The target is Mini-ribonuclease 3 from Eubacteriales.

Target sequence: MNLNEKQISRERALRLNPLVLAYVGDAVHALWLKSRLAVSSDRKAGALSKISNRLLSARAQSEACDRLSDFFDETEKDVFRRARNCHNNTPAKNATLEQYKKATGLEAVLGFLYVSGDAGRILELLNAAYEKGEEFI

Starting binder sequence: QEEDEYLQRAAIAGMVRRAQELLEELEAAKENGDDEEDIDAIEAQLHRYMGYINYFKERGLLSEEDQAEFEEILREDRAQ

In silico complex, binder last:
């Protein structure tokens, strides 16, 4: 799961900008989701791309985040809150500001866990968020 | 530290590249006549990354190269 041979300490990971962590977390989330879709479907690459775009949207990630509402530990809650509180401009056309902030928070938690080397926790969170996998394919 | 600043600059450049890829994907989806829901999903992701880049721009943290590329992204998005 973890493609990075050099992880950093949790203390150092907490000093990274929360949006940098969200940037990493986006890739982690996409890798996990696209891998599940690819092995579970005979669909063509174009159809898989459309499905993944819808499932990785701020709205869909906000819903996944709501399913995790009490699952985060204290450090994860801190990372989530700091990333959510990074100010952004006007909300996107098809997502509310709250959905956008929640999605950013979730991805920052995944990024934090990835750079600090906790692949097992990433899987716990993602499996919990998508426990009813039949709902999206 | 210097490593953290380097990593941050690399991540910002990656965000710019991701936004460029999303803009290309958006244009292709419109050209292909994809459903509005699929186009909206791509556009939402593009705007999310534009927000991340703007956060760093407001703080003076974009390189000259990233600044120029972000301005091009803004121009192309406005033309949509």

All structures and binding effects here are computed, and none has been measured.

Could you tell me whether Asp34→Tyr, in the binder's loop, is likely to hurt the interaction?

Prediction: No, it probably stays the same. Asp34 forms a salt bridge with the target's Lys50, whereas tyrosine rests against that lysine, perhaps trading one modest contact for another. The starting design remains the running best.

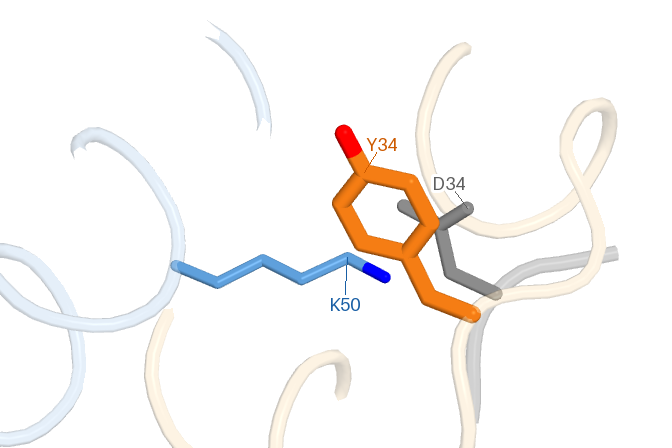
Asp34→Tyr beside Lys50, with the old side chain gray, the new one orange and target residues blue. Only one of the repeated predictions is pictured each time, with dashes for its possible hydrogen bonds; the text goes by what most predictions agree on, which may be fewer bonds.

My budget covers only predicted improvements. Does Leu7→Ile, in the binder's first helix, qualify?

Prediction: It doesn't; binding is flat. Leucine grazes the target's Arg12, and isoleucine also brushes Leu16 and Val20, apparently too lightly to matter. Leu7 stays.

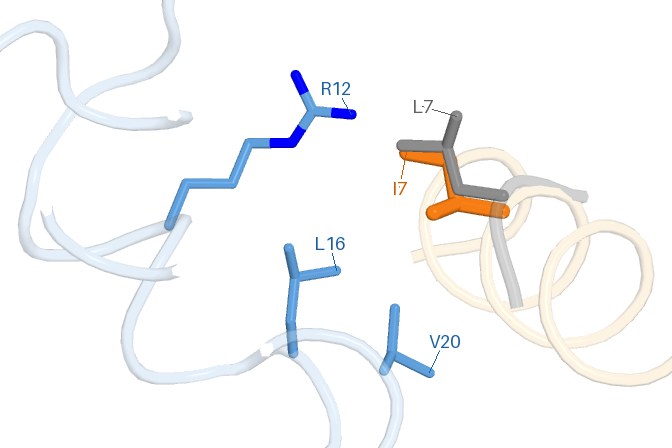
Leu7→Ile with target Arg12, Leu16 and Val20.

Would Tyr49→Arg, in the binder's second helix, be a gain or a loss?

Prediction: Neither. Tyrosine lies against the target's Tyr23 and Asp26 and hydrogen-bonds to Asp26. Arginine gives up Tyr23 but forms salt bridges with Asp26 and Glu107, so charge pairing may offset the lost aromatic contact. Tyr49 stays.

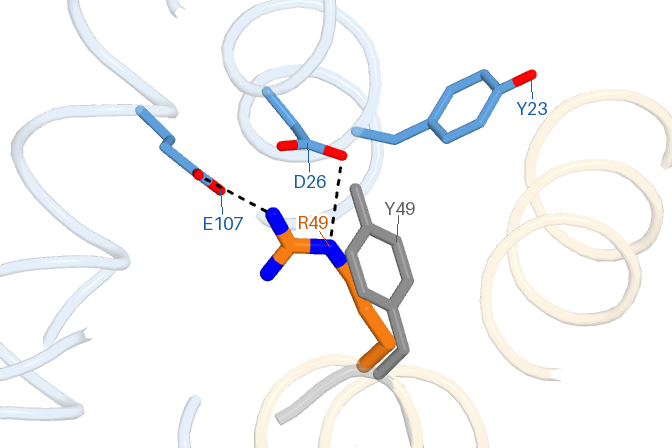
Tyr49→Arg with target Tyr23, Asp26 and Glu107.

Is Asp4→Phe/Ala11→Tyr, in the first helix, likely to hurt?

Prediction: Yes, badly. Phe4 replaces a salt bridge to the target's Arg12 with packing on Arg12 and Leu16. Tyr11 keeps alanine's contacts with target Val20 and Tyr23 and reaches Val24, while binder Gln8 leaves Val20. Lost charge pairing or crowding could be responsible, and the pair is dropped.

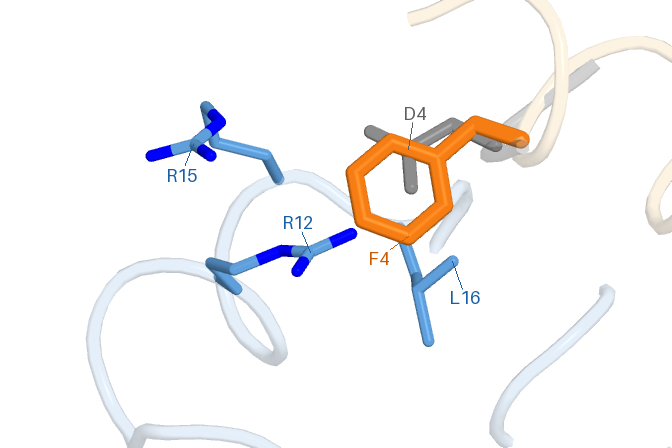
Asp4→Phe with target Arg12, Arg15 and Leu16.

Does Ile42→Val/Gln45→Met, in the second helix, earn a place in the budget?

Prediction: It doesn't; binding holds level. Val42 settles against the target's Asn53 and Met45 against Leu56, both only grazed before. However, binder Arg48 loses its salt bridge to target Glu107, which may cancel any benefit. Neither substitution is kept.

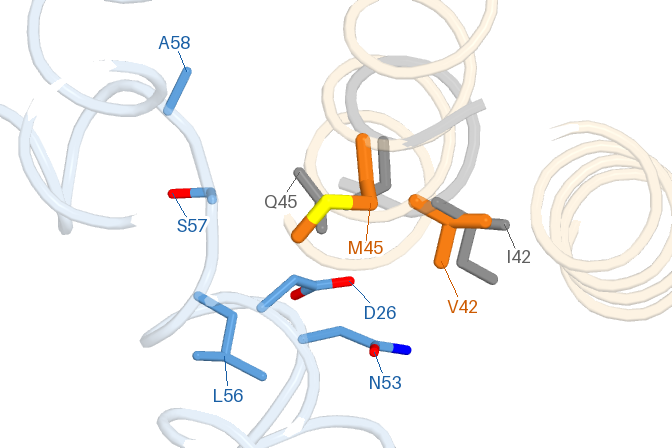
Ile42→Val/Gln45→Met with target Asp26, Asn53 and Leu56.

Gain or loss: Glu25→Leu/Gly51→Tyr, one in each helix?

Prediction: A loss. Leu25 forfeits the hydrogen bond to the target's Asn53. Where Gly51 only skims target Asn88, tyrosine hydrogen-bonds to the Cys86 backbone and meets His87, Asn88 and Thr90. The added contact evidently fails to compensate for the pair's costs, and both are discarded.

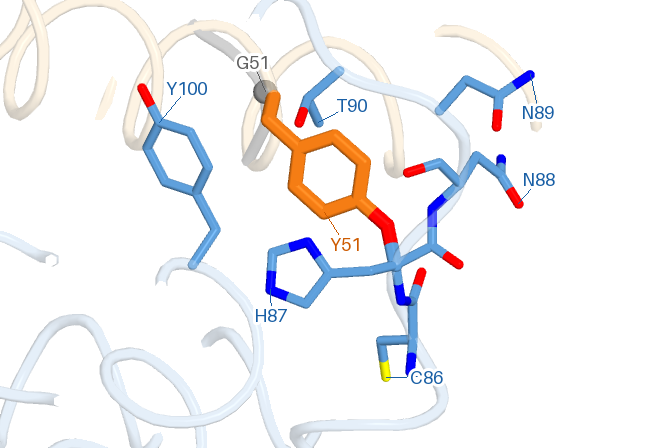
Gly51→Tyr with target Cys86, His87, Asn88 and Thr90.

Should I expect Gly14→Tyr/Tyr55→Trp, again one per helix, to weaken the interaction?

Prediction: Yes, greatly. Tyr14 presses on the target's Tyr23, which glycine hardly reaches, and Trp55 adds Asn17 to the existing Leu19 and Cys86 contacts. Binder Arg18 loses target Asp26 and binder Tyr52 loses Ala22, suggesting that the bulk displaces neighbors. The running best is unchanged.

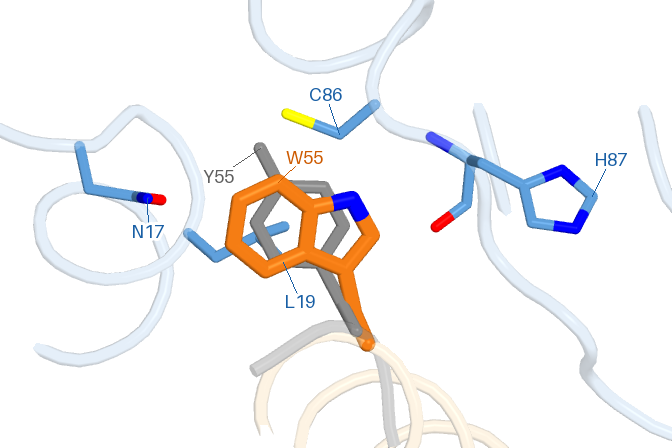
Tyr55→Trp with target Asn17, Leu19 and Cys86.

Is Ala44→Val/Arg48→Lys, in the second helix, worth funding?

Prediction: It is; binding goes up. Alanine makes only glancing contact, while Val44 nestles against the target's Ala58, Asn94, Ala95 and Tyr100. Lys48 keeps arginine's Tyr100 contact and Glu107 salt bridge, and exchanges a Gln61 hydrogen bond for a salt bridge to Asp26. Either substitution could account for the gain, and together they form the new running best.

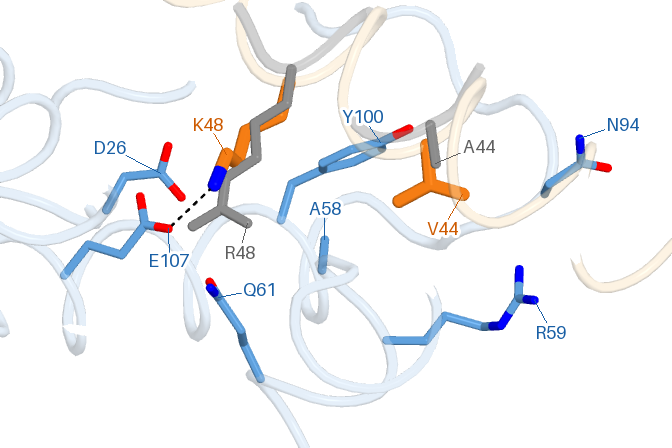
Ala44→Val/Arg48→Lys with target Asp26, Ala58, Asn94, Tyr100 and Glu107.

Would Ala11→Glu/Glu37→Leu, in the first and second helices, be a gain or a loss?

Prediction: A loss. Glu11 still touches the target's Val20 and Tyr23, but brings a charge to a largely nonpolar patch, plausibly a poor match. Leu37 stays against target Arg54 without glutamate's salt bridge. Neither is carried forward.

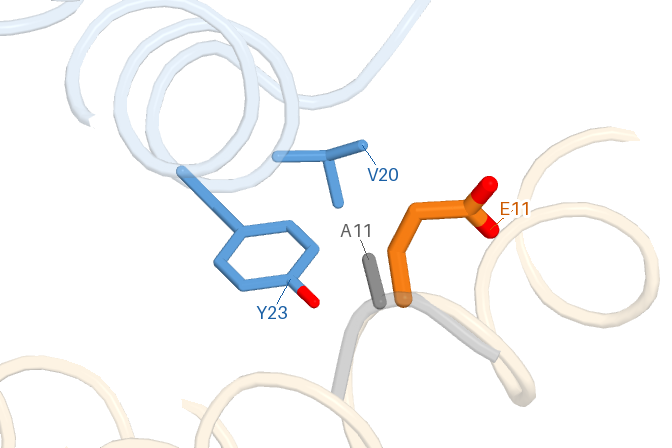
Ala11→Glu with target Val20 and Tyr23.

Is Gln45→Arg, in the second helix, likely to do harm?

Prediction: No, little should change. In the running best, glutamine hydrogen-bonds to the target backbone at Leu56 and Ala58. Arginine instead bonds to Asn53 and pairs with Asp26, while binder Arg18 loses its own Asp26 bridge. One partner seems simply to replace another, and Gln45 stays.

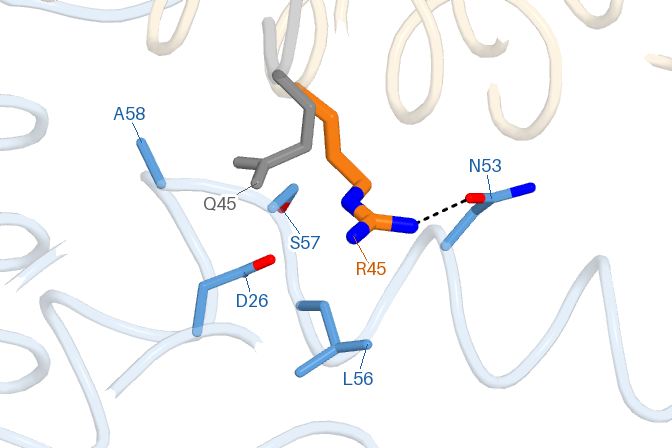
Gln45→Arg with target Asp26, Asn53, Leu56 and Ala58.

Does Met15→Leu/Gln45→Glu, one in each helix, qualify for the budget?

Prediction: It doesn't; binding falls sharply. Leu15 keeps the target's Tyr23 but loses methionine's reach to Leu19. Glu45 gives up the backbone hydrogen bonds and puts a negative charge near target Asp26 and Glu107. Repulsion is a likely contributor, though it is not tested alone. Both are rejected.

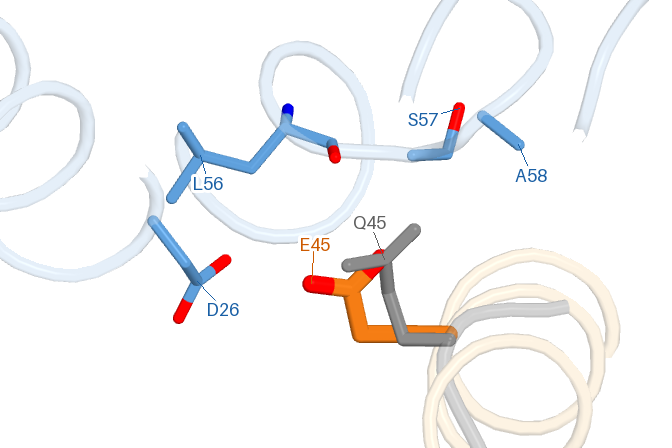
Gln45→Glu with target Asp26, Leu56, Ser57 and Ala58.

Gain or loss: Asp35→Pro in the loop with His47→Ala in the second helix?

Prediction: A loss. Pro35 loses a faint touch on the target's Arg54. Ala47 leaves target Lys93, meets Tyr100 and hydrogen-bonds to Asn89 through the backbone. Binder Asp38 loses its Arg54 salt bridge and binder Gln45 its backbone bonds, so the helix may sit differently. The pair is set aside.

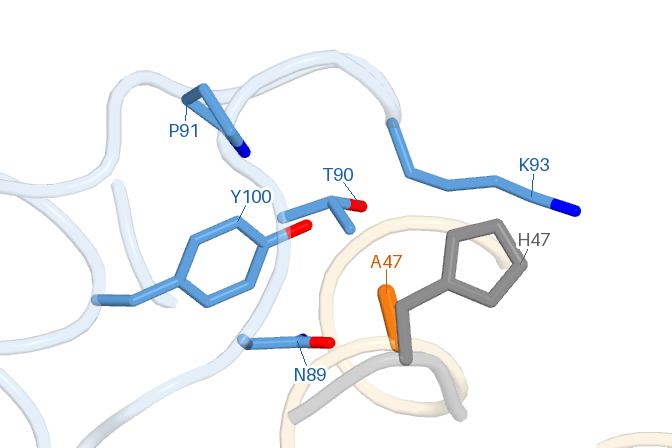
His47→Ala with target Asn89, Lys93 and Tyr100.

Would Leu7→Ile hurt when made in the present running best?

Prediction: No, the interaction probably stays the same. Leucine here skims the target's Leu16, and isoleucine again only brushes Arg12, Leu16 and Val20. The position looks peripheral, and Leu7 stays.

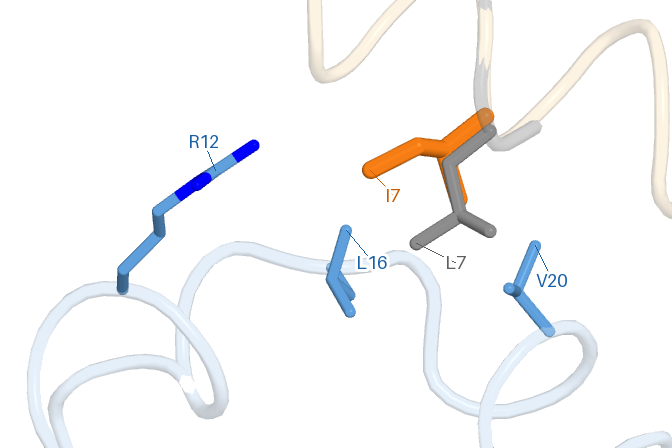
Leu7→Ile with target Arg12, Leu16 and Val20.

Should the budget go to Glu3→His/Leu7→Val, early in the first helix?

Prediction: No; binding is flat. His3 turns the salt bridge with the target's Arg12 into a hydrogen bond, and Val7 grazes Leu16 as leucine does. Binder Asp4 still pairs with Arg12, which may cushion the change. Neither is adopted.

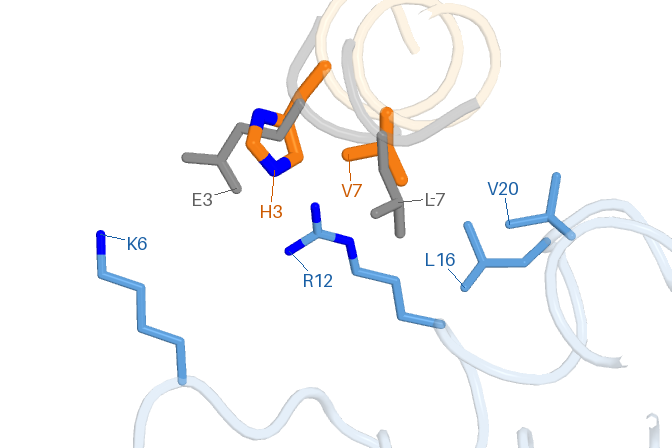
Glu3→His/Leu7→Val with target Arg12 and Leu16.

Is Gly14→Ser/Glu43→Arg, one in each helix, a gain or a loss?

Prediction: A large loss. Ser14 gains packing and a hydrogen bond with the target's Tyr23, but binder Arg18 again loses Asp26. Arg43 gives up glutamate's salt bridge to target Lys93 and hydrogen bond to Asn94. Reversing the charge beside a lysine is plausibly costly, though position 14 may share the blame. Both are dropped.

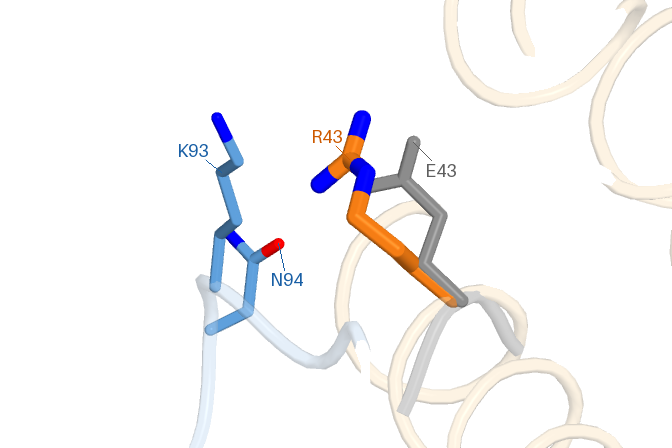
Glu43→Arg with target Lys93 and Asn94.

Is Glu3→Asp/Glu37→Gly, in the first and second helices, likely to hurt?

Prediction: No, it should make little difference. The shorter Asp3 loses its salt bridge to the target's Arg12, and Gly37 loses the one to Arg54. Binder Asp35 picks up Arg54, suggesting that nearby acids can stand in for one another. The running best stands.

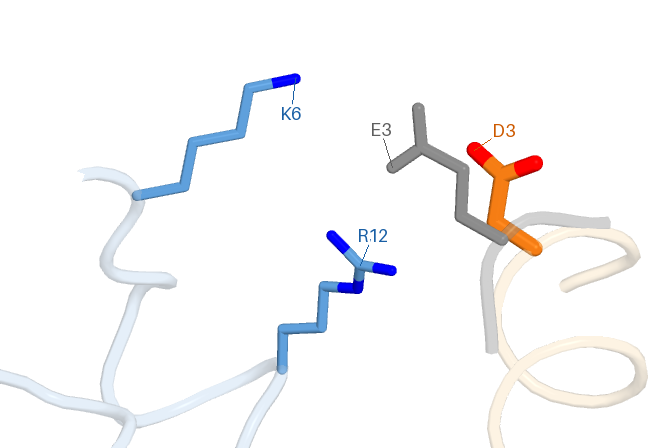
Glu3→Asp with target Lys6 and Arg12.

Does Ala11→Val/Phe56→His, one in each helix, merit the expense?

Prediction: It doesn't; binding drops steeply. Val11 keeps the target's Val20 and Tyr23. His56 stays on Leu19 and hydrogen-bonds to Asn17 where phenylalanine packs against it. Binder Glu3 and Asp4 both lose target Arg12. A crowded first helix or a more polar ring beside Leu19 could explain this, and neither substitution is kept.

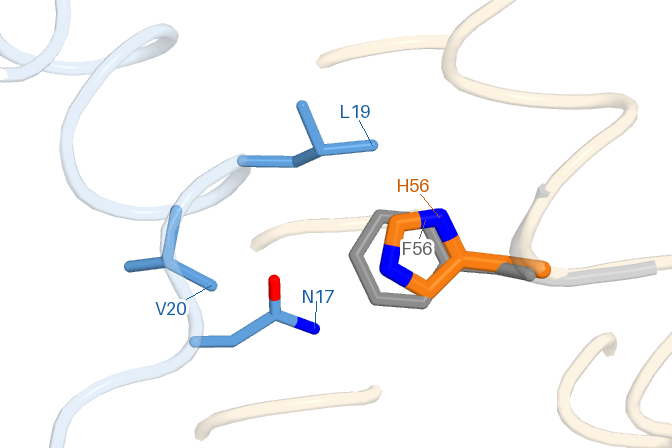
Phe56→His with target Asn17, Leu19 and Val20.

Would Val44→Ser, in the second helix, be a gain or a loss?

Prediction: A gain. Serine gives up valine's packing on the target's Ala58, Asn94, Ala95 and Tyr100, but rests on Ser57 and hydrogen-bonds to the Ala58 backbone. Binder Ile42 and Gln45 engage target Asn53, while binder Arg18 loses Asp26. A small polar side chain seems to suit this exposed backbone, and the design becomes the running best.

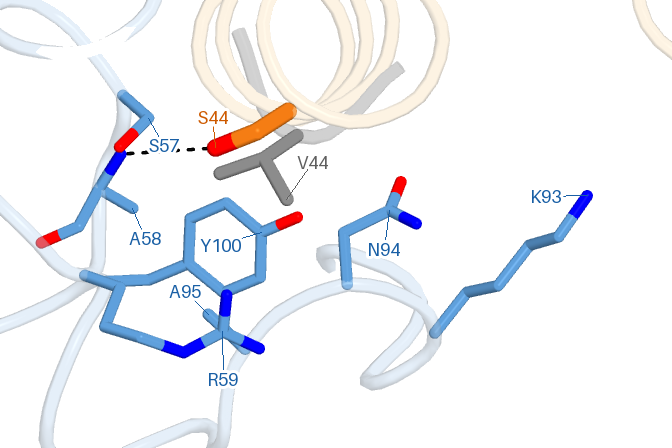
Val44→Ser with target Ser57, Ala58, Asn94 and Tyr100.

The best design overall carries Ala44→Ser/Arg48→Lys and is predicted to bind far better than the starting design.

Final binder sequence: QEEDEYLQRAAIAGMVRRAQELLEELEAAKENGDDEEDIDAIESQLHKYMGYINYFKERGLLSEEDQAEFEEILREDRAQ

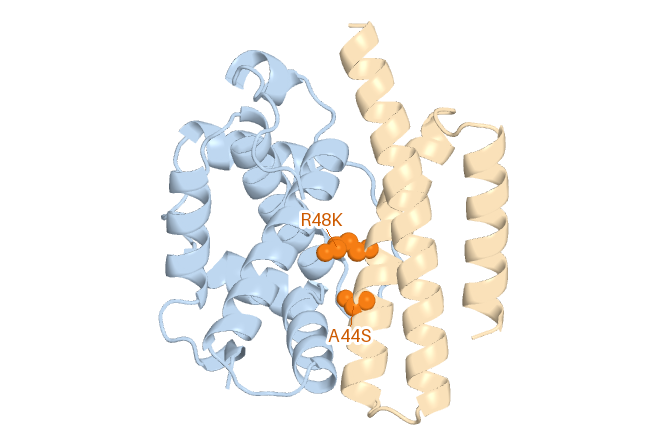
The final complex, with the target pale blue, the binder pale orange and side chains that differ from the start as orange spheres.

The predictions favor a binder whose second helix carries much of the interface: serine at 44 against the target's Ala58 backbone, lysine at 48 by Tyr100 and Glu107, and aromatics at 49, 52, 55 and 56 along the surface around Leu19 and Tyr23. They also favor keeping Ala11, Gly14 and Met15 facing the target's Val20 and Tyr23, and acids at 4, 38 and 43 opposite Arg12, Arg54 and Lys93. Binder positions 3, 7 and 34 appear tolerant.

The predictions disfavor larger side chains at binder positions 11 and 14, an acid at 45 and a positive charge at 43, although each was tested only alongside another substitution. Added contact alone is a poor guide, since the designs that introduce bulky aromatics on the helices touch more of the target yet are predicted to bind less well.